# A helical minibinder against the flagellar chaperone FliS

The binder covered a largely helical surface of FliS, a bacterial flagellar secretion chaperone. Leucines, isoleucines and aromatic side chains lined the middle of this surface, with charged residues and a short loop around its edges. The binder was a 74-residue chain of four helices ending in a short tail.

Target sequence: MNPRLSDTQSRAQRAYQESRIRGADPQELLAILYEGLLQSVRDGQHALREQRWEDAQLALSKARRIVTYLSNSLREEGGEITKQLRPLYAFCFENIGRASLEQAPGLLDGVIKVVGELSGAWAAIARDGQPSPAHAPDTHSP

Starting binder sequence: MEEKELEEFLRTIKSLGLGKDEEELRKFFKSFKKLAKMLENGEFSEEDAELFEEVFKVFKKLISNKKFRKLLFA

Folding the sequences together gives this model.
Amino acid sequence: MNPRLSDTQSRAQRAYQESRIRGADPQELLAILYEGLLQSVRDGQHALREQRWEDAQLALSKARRIVTYLSNSLREEGGEITKQLRPLYAFCFENIGRASLEQAPGLLDGVIKVVGELSGAWAAIARDGQPSPAHAPDTHSP
Amino acid sequence: MEEKELEEFLRTIKSLGLGKDEEELRKFFKSFKKLAKMLENGEFSEEDAELFEEVFKVFKKLISNKKFRKLLFA
Repeated sequence: MNPRLSDTQSRAQRAYQESRIRGADPQELLAILYEGLLQSVRDGQHALREQRWEDAQLALSKARRIVTYLSNSLREEGGEITKQLRPLYAFCFENIGRASLEQAPGLLDGVIKVVGELSGAWAAIARDGQPSPAHAPDTHSP
Repeated sequence: MEEKELEEFLRTIKSLGLGKDEEELRKFFKSFKKLAKMLENGEFSEEDAELFEEVFKVFKKLISNKKFRKLLFA
């Protein structure tokens, strides 16, 4: 059974709700979302190159929904960093849409670079971080 | 003004205990705004690799701090 766009988004929503109940860091949610976004963009690009148009549309639609979620999740308390992240998300959103509409996989090169850098930053946290469900006993202090 | 924004950024980062290299942070702030503006204009080229590296090197340091991450995303 293949994972679906809704499966990734649903897992992220459940992880967020569970982290509030169990005290786990919501940053695990962000790592999942960035990883899913990067994979969706790469899948879409690969599908475009193989002229698998429906597969590309599905993957790139999922990617844009993840970008929208990330953009809407930014806090204004982040100040200047939040202000500068918005253009990065807007760039991704626009070029993912254009790549799908114009069937132009090259438009995704910049998106993969931006998302790859962001994903790599959160992946390092998840690898080393305390919010791993297997390694967060101090946040669950039974 | 950009100078006000820079000073506010530095104050915030320092309040989180992260501001030991102020010159690195000043360069990061300017480079991040430049990168964001470049992408906002739809620009992306190989010449920007150094700008990306400079920005995301510091960005990764900042988000390694839990308080900084919570500032951006609950």

All structures and effects on binding described here were computed, and none was measured. Each step applied a few substitutions to the baseline, the best design up to that point.

## The rim and the binder's tail

Under the substitutions E5Q and K14R in step 1, predicted affinity held about steady. Gln5 in the binder's first helix still lay against the target's Glu80, without the like-charge pairing that Glu5 had brought. Binder position 14 had no lasting target contact either way. The starting design remained the baseline.

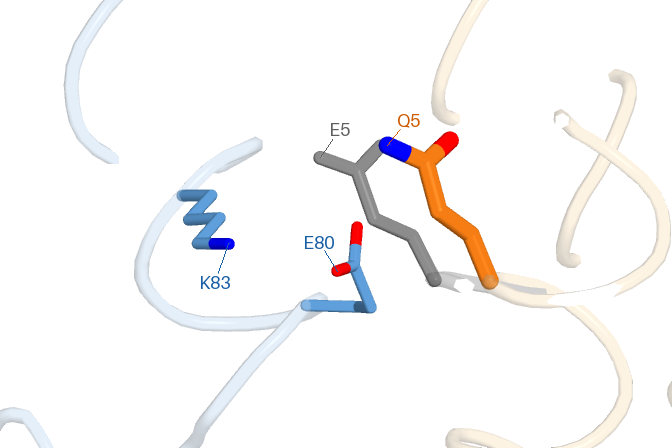
E5Q near the target's Glu80 and Lys83, with the old side chain gray, the new one orange and target residues blue. Dashes in these pictures mark polar contacts in a single prediction; the text counts only contacts that most of the models share.

With L72F and A74I in place in step 2, the binder was predicted to fall far short of the baseline. Its Leu72 had rested on the target's Ile81 and Leu85. Phenylalanine kept a backbone hydrogen bond to the target's Arg75 but traded Leu85 for Gly78, suggesting that the ring fitted less deeply. The binder's new Ile74 met the target's Ser73, while its Phe73 lost that contact.

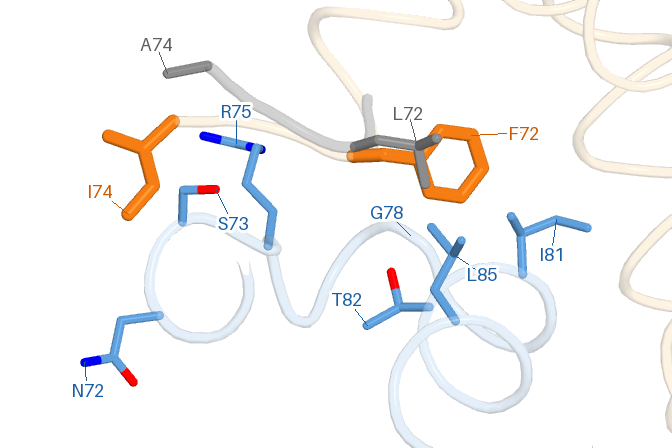
L72F and A74I among the target's Ser73, Arg75, Gly78, Ile81 and Leu85.

What F56L, K60F and A74G produced in step 3 was weaker predicted binding. In binder helix 3, the smaller Leu56 no longer reached the target's Leu118. Phe60 spread over the target's Ala121, Ala124 and Ile125 but gave up the salt bridge from Lys60 to Glu117. The binder's Gly74 only grazed the surface. The added hydrophobic contact apparently did not repay the losses.

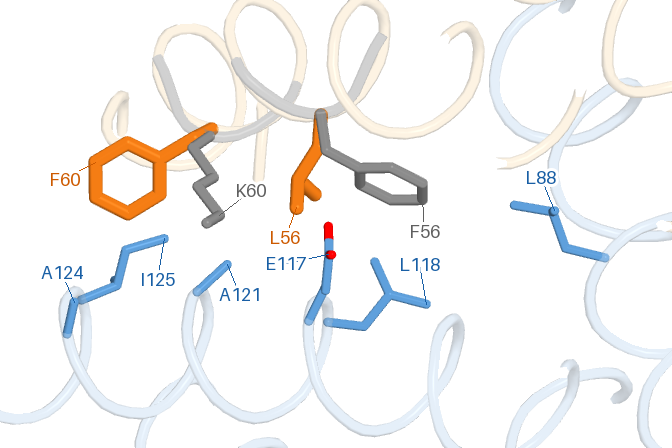
K60F and F56L beside the target's Glu117, Leu118, Ala121 and Ile125.

Step 4 put E5R, K33I and R69Y on the binder, and predicted binding dropped far below the baseline. Arg5 formed a salt bridge with the target's Glu80 but approached the like-charged Lys83. Ile33 kept its predecessor's contact with the target's Gln84. Tyr69 hydrogen-bonded to the target backbone at Pro26 and Gln27 and reached Leu30 and Trp122, leaving Ile125. These mostly attractive contacts did not explain so large a fall.

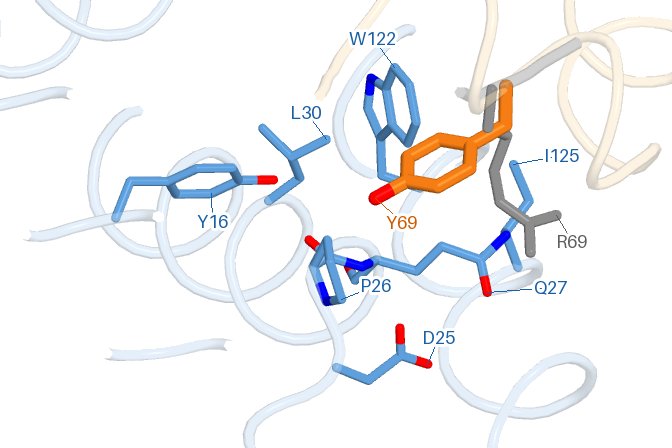
R69Y beside the target's Pro26, Gln27, Leu30, Trp122 and Ile125.

Under E5L, K70Y and L71Y in step 5, computed affinity went down sharply. The binder's Leu5 stayed against the target's Glu80. In helix 4, Tyr70 lost the backbone hydrogen bond to the target's Arg75. Tyr71 bonded to the backbone of the target's Glu77, but the main-chain pairing with Gly78 disappeared. Two bulky rings may have disturbed the alignment of this end of the binder.

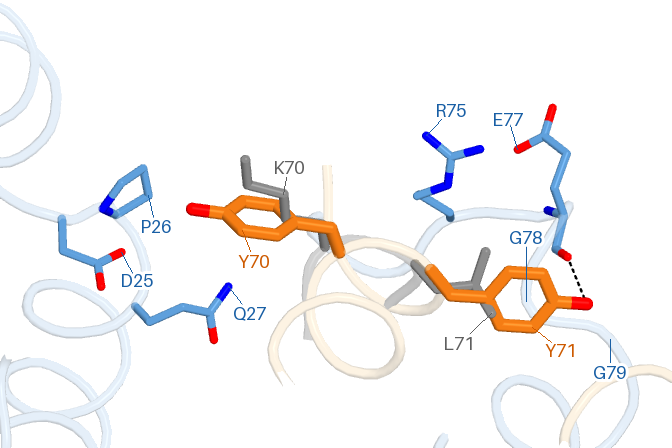
L71Y and K70Y near the target's Arg75, Glu77 and Gly78.

## The central face and its borders

With A36I, K60E and I63G in place in step 6, the binder was predicted to underperform the baseline by a wide margin, and its position on the target became uncertain. The earlier contacts suggested several causes. Isoleucine added bulk where the binder's Ala36 had met the target's Gln84 and Pro87, and Glu60 reversed the charge facing the target's Glu117. Gly63 removed a side chain that had covered the target's Ala121, Trp122 and Ile125.

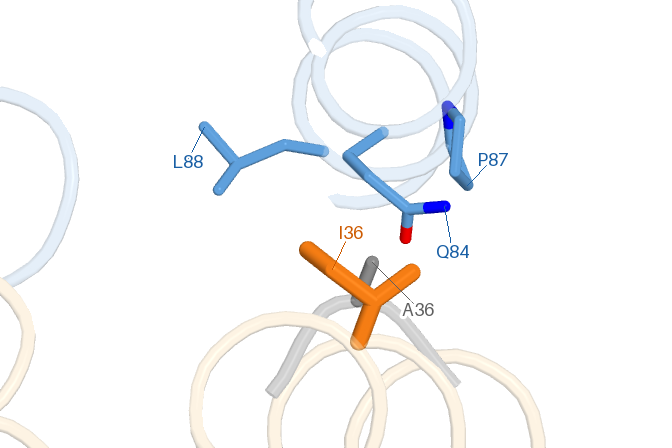
A36I with the target's Gln84, Pro87 and Leu88.

Step 7, with F56E and K66M, produced much weaker predicted binding. The binder's Phe56 had lain across the target's Glu117 and Leu118. Glutamate lost the leucine contact and set one acid beside another, a likely penalty. The binder's Phe59 also came away from the target's Leu85 and Trp122. Met66 gave up only a faint contact with the target's Asp25.

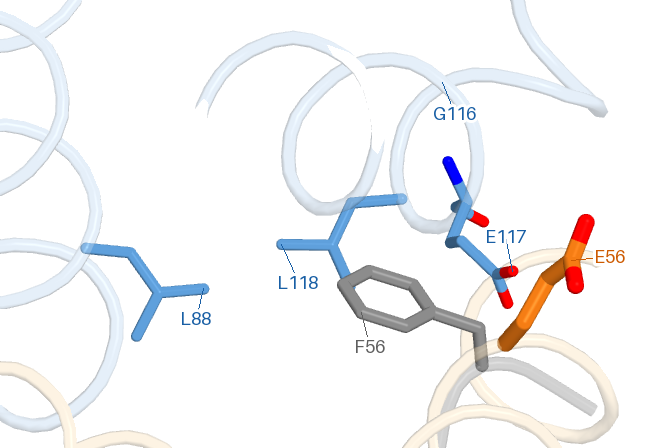
F56E next to the target's Leu88, Glu117 and Leu118.

Step 8 placed S64F and F73D on the binder, and predicted binding fell far below the baseline, with no reliable placement on the target. The binder's Ser64 had merely brushed the target's Ile125, whereas its Phe73 had nestled among Leu30, Ser73, Leu74 and Trp122. A small, charged aspartate would be expected to fill that mostly nonpolar pocket poorly.

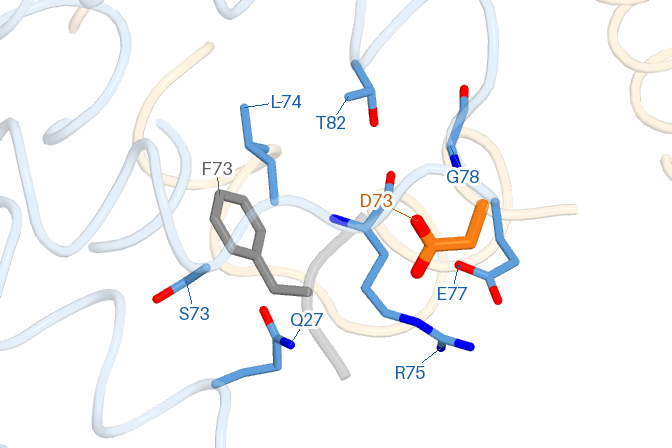
F73D laid onto the earlier design's pose, near the target's Gln27, Ser73, Leu74 and Arg75.

Under E40S and F73D in step 9, predicted affinity again went down steeply, and the binding arrangement was again unresolved. The binder's Glu40 had hardly reached the target's Pro87. Two similar results with different peripheral partners pointed to F73D as the probable cause, although it was never tested alone.

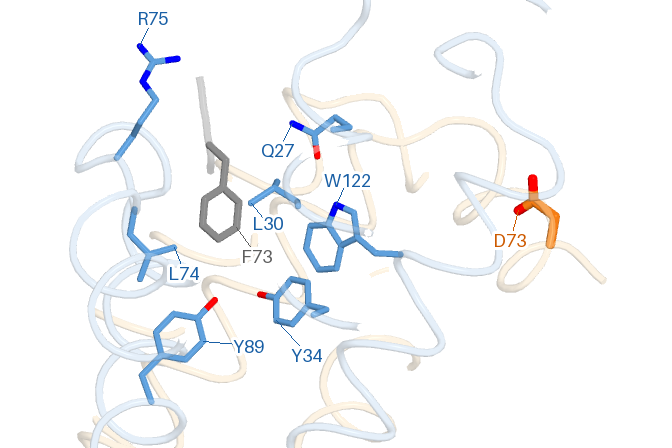
F73D overlaid on the earlier design's pose, with the target's Leu30, Tyr34, Leu74 and Trp122.

With K33Y and L71N in place in step 10, the binder roughly matched the baseline in the prediction and did not replace it. Tyr33 only skimmed the target's Gln84, which Lys33 had leaned on. Asn71 stayed against the target's Glu77 and preserved the main-chain hydrogen bond to Gly78. Binder position 71 thus seemed not to need a hydrophobic side chain.

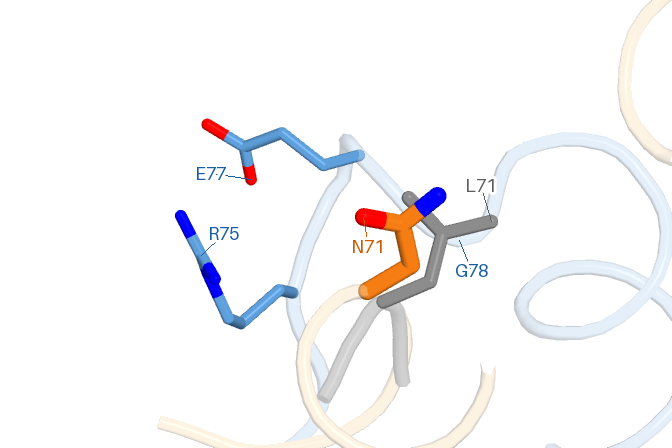
L71N beside the target's Arg75, Glu77 and Gly78.

What F28L and F59I produced in step 11 was far weaker predicted binding, and the complex could not be modelled with confidence. The binder's Phe28 had touched the target's Ile81, and its Phe59 had spanned Leu85, Leu118 and Trp122. Both replacements were hydrophobic but smaller, so the size and shape of one or both rings probably mattered, whether for the interface or for the binder's fold.

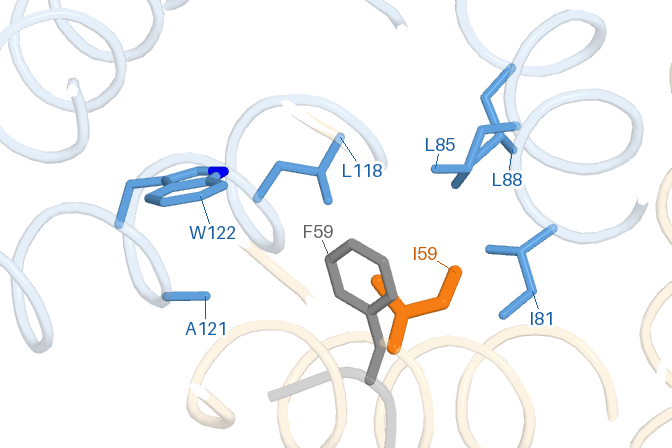
F59I facing the target's Leu85, Leu88, Leu118 and Trp122.

Step 12 brought L39Q and L71M to the binder, and computed binding was far down on the baseline. Met71 retained the contacts of Leu71. In helix 2, Gln39 kept the target's Phe91 but slid from Leu88 to Pro87, and the binder's Phe32 lost Leu88 too. A polar amide on this nonpolar patch was the likelier culprit.

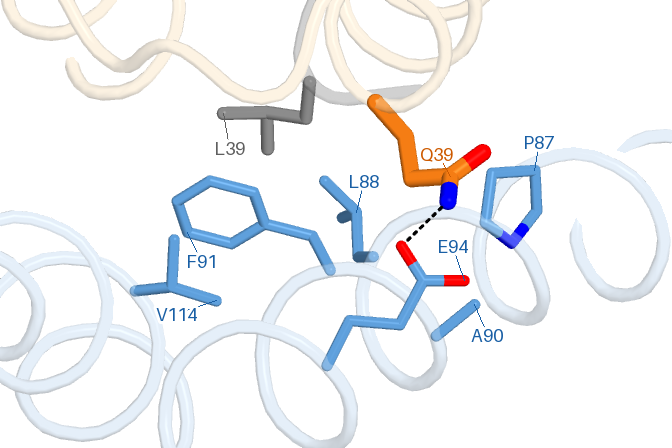
L39Q near the target's Pro87, Leu88 and Phe91.

Under E5I, F52V and K60M in step 13, predicted affinity went down. The binder's Ile5 still met the target's Glu80, and Val52 kept Lys113 and Val114 while adding Glu117. Met60 remained on the target's Ala121 but could not form the salt bridge to Glu117. That loss may have contributed, along with the binder's Phe59 leaving the target's Leu85 and Leu118.

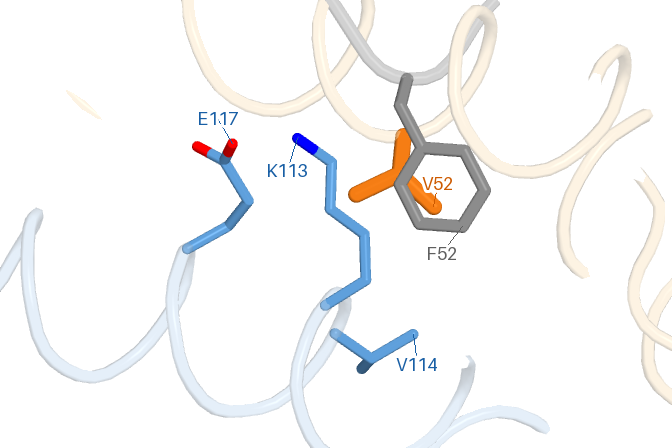
F52V against the target's Lys113, Val114 and Glu117.

## The loops and the flanks of helices 2 and 3

With S45N and A74P in place in step 14, the binder was predicted to outperform the baseline. Its loop position 45 had no persistent target contact before or after. Pro74 settled against the target's Arg75, which alanine had only brushed, and the binder's Phe73 gained the target's Leu70. Proline restricts the backbone and may have steadied the tail, though its effect was not isolated. Both substitutions were carried into the new baseline.

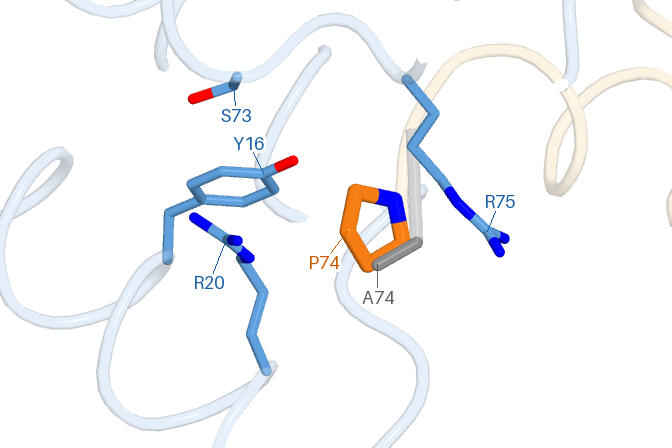
A74P with the target's Arg20, Ser73 and Arg75.

What A36G, F44W and R69T produced in step 15 was much weaker predicted binding. The binder's Gly36 lost the target's Gln84 and scarcely reached Pro87, and glycine also tends to destabilize helices. Despite its size, Trp44 kept only the target's Gly110 and Lys113, losing Phe91 and Asp109. Thr69 hydrogen-bonded to the target's Gln27 and exchanged Ile125 for Trp122, which apparently did not compensate.

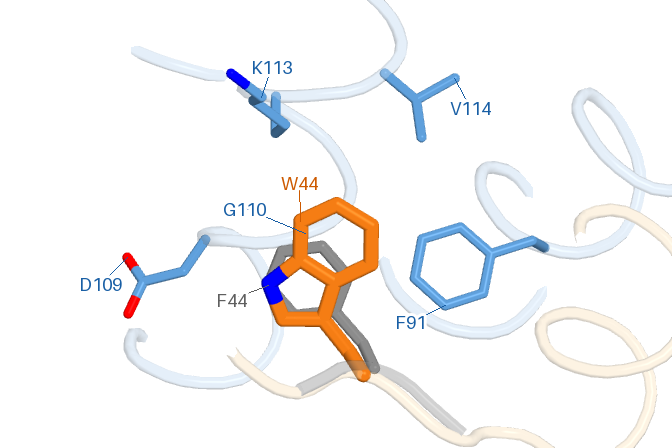
F44W among the target's Phe91, Asp109, Gly110 and Lys113.

Step 16 put E5K, F56L and I63G on the binder, leaving predicted binding far below the baseline. Lys5 touched the target's Glu80 but sat near the positive Lys83. Leu56 once more fell short of the target's Leu118, and Gly63 left Ala121 and Trp122 while barely reaching Ile125. Thinning helix 3 at two points plausibly hollowed out the hydrophobic contact.

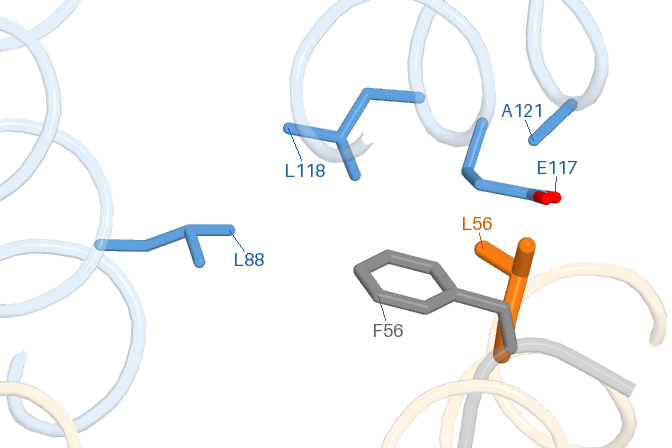
F56L facing the target's Leu88, Glu117, Leu118 and Ala121.

Under E5Q, A36S and F52L in step 17, predicted affinity went up. The binder's Ser36 kept alanine's contacts and added hydrogen bonds to the backbone and side chain of the target's Gln84. Leu52 held the target's Lys113 and Val114 and added Glu117, while the binder's Phe56 gained Leu88. Gln5 again removed the like-charge pairing with the target's Glu80, but that had brought no gain in step 1, so the other two seemed likelier contributors. All three entered the baseline.

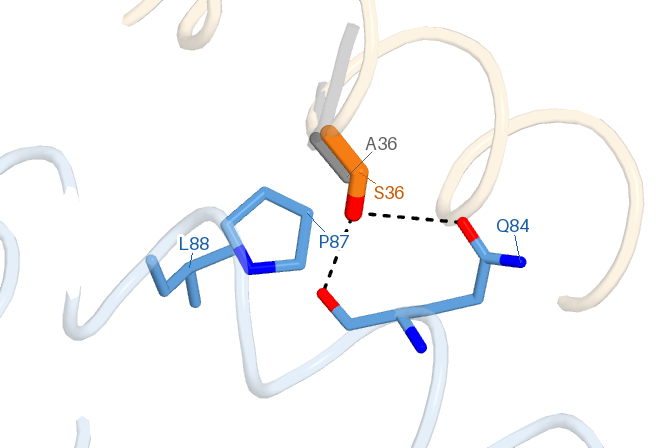
A36S beside the target's Gln84, Pro87 and Leu88.

With N41S and L52F in place in step 18, the binder was predicted to trail the baseline by a large margin. Its position 41 made no stable target contact in either form. The restored Phe52 touched the target's Val114 and Glu117 but lost Lys113, and the binder's Phe59 left Ala121. Leucine probably suited this version of the binder better, although these modest shifts did not fully explain the drop.

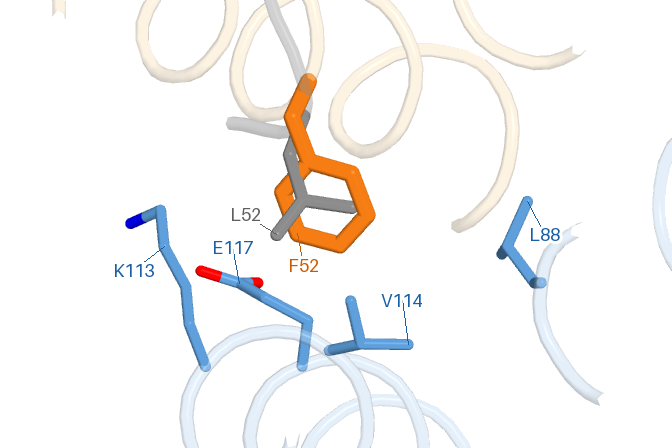
L52F next to the target's Lys113, Val114 and Glu117.

Step 19, with F32M, G42S and L52T, produced weaker predicted binding. The binder's Phe32 had spanned the target's Ile81, Gln84, Leu85 and Leu88, whereas methionine reached only Gln84 and Leu85. The shorter, polar Thr52 lost the target's Glu117, and Ser42 stayed at the fringe, as glycine had. Reduced hydrophobic coverage was a plausible cause.

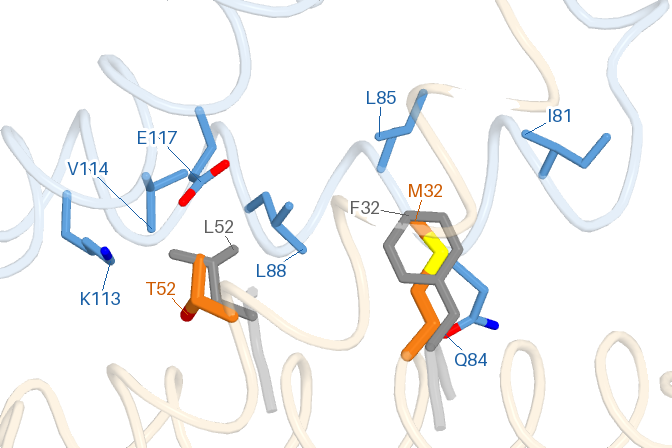
F32M and L52T with the target's Ile81, Leu85, Leu88, Val114 and Glu117.

## The interface as a whole

The best design came from step 17 and carried E5Q, A36S, S45N, F52L and A74P. It was predicted to bind better than the starting design, with a confidently modelled interface.

Final binder sequence: MEEKQLEEFLRTIKSLGLGKDEEELRKFFKSFKKLSKMLENGEFNEEDAELLEEVFKVFKKLISNKKFRKLLFP

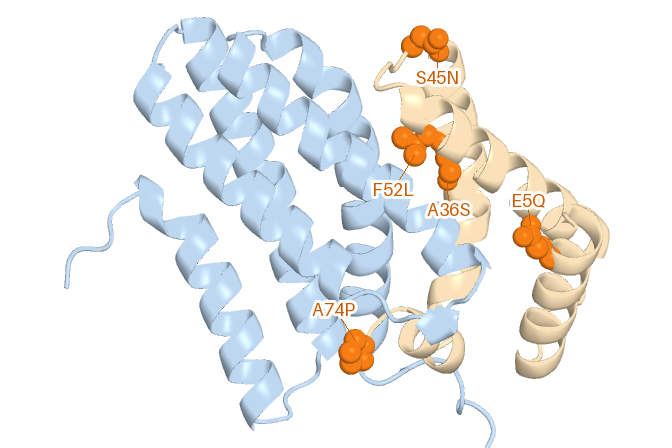
The whole final complex, with the target pale blue, the binder pale orange and side chains that differ from the start as orange spheres.

Because substitutions came in groups, the preference at each position was an inference. The predictions favored large hydrophobic side chains over the target's Ile81, Leu85, Leu88, Phe91, Leu118 and Trp122, supplied by the binder's Phe28, Phe32, Leu39, Phe56, Phe59 and Ile63. They also favored the binder's Phe44 by the target's Phe91, and a tail with Leu72 and Phe73, held by backbone hydrogen bonds to the target's Arg75 and Gly78.

Around that core, the predictions favored a small hydrogen-bonding Ser36 facing the target's Gln84, a medium-sized Leu52 over Val114, a positive Lys60 opposite Glu117 and Pro74 against Arg75. Binder positions 5, 33 and 71 tolerated some change. The changes to avoid, as modelled, were acids at binder positions 56, 60 and 73, smaller or polar side chains in the hydrophobic center, glycine at helical contacts, and new aromatic bulk at positions 44, 69, 70 and 72.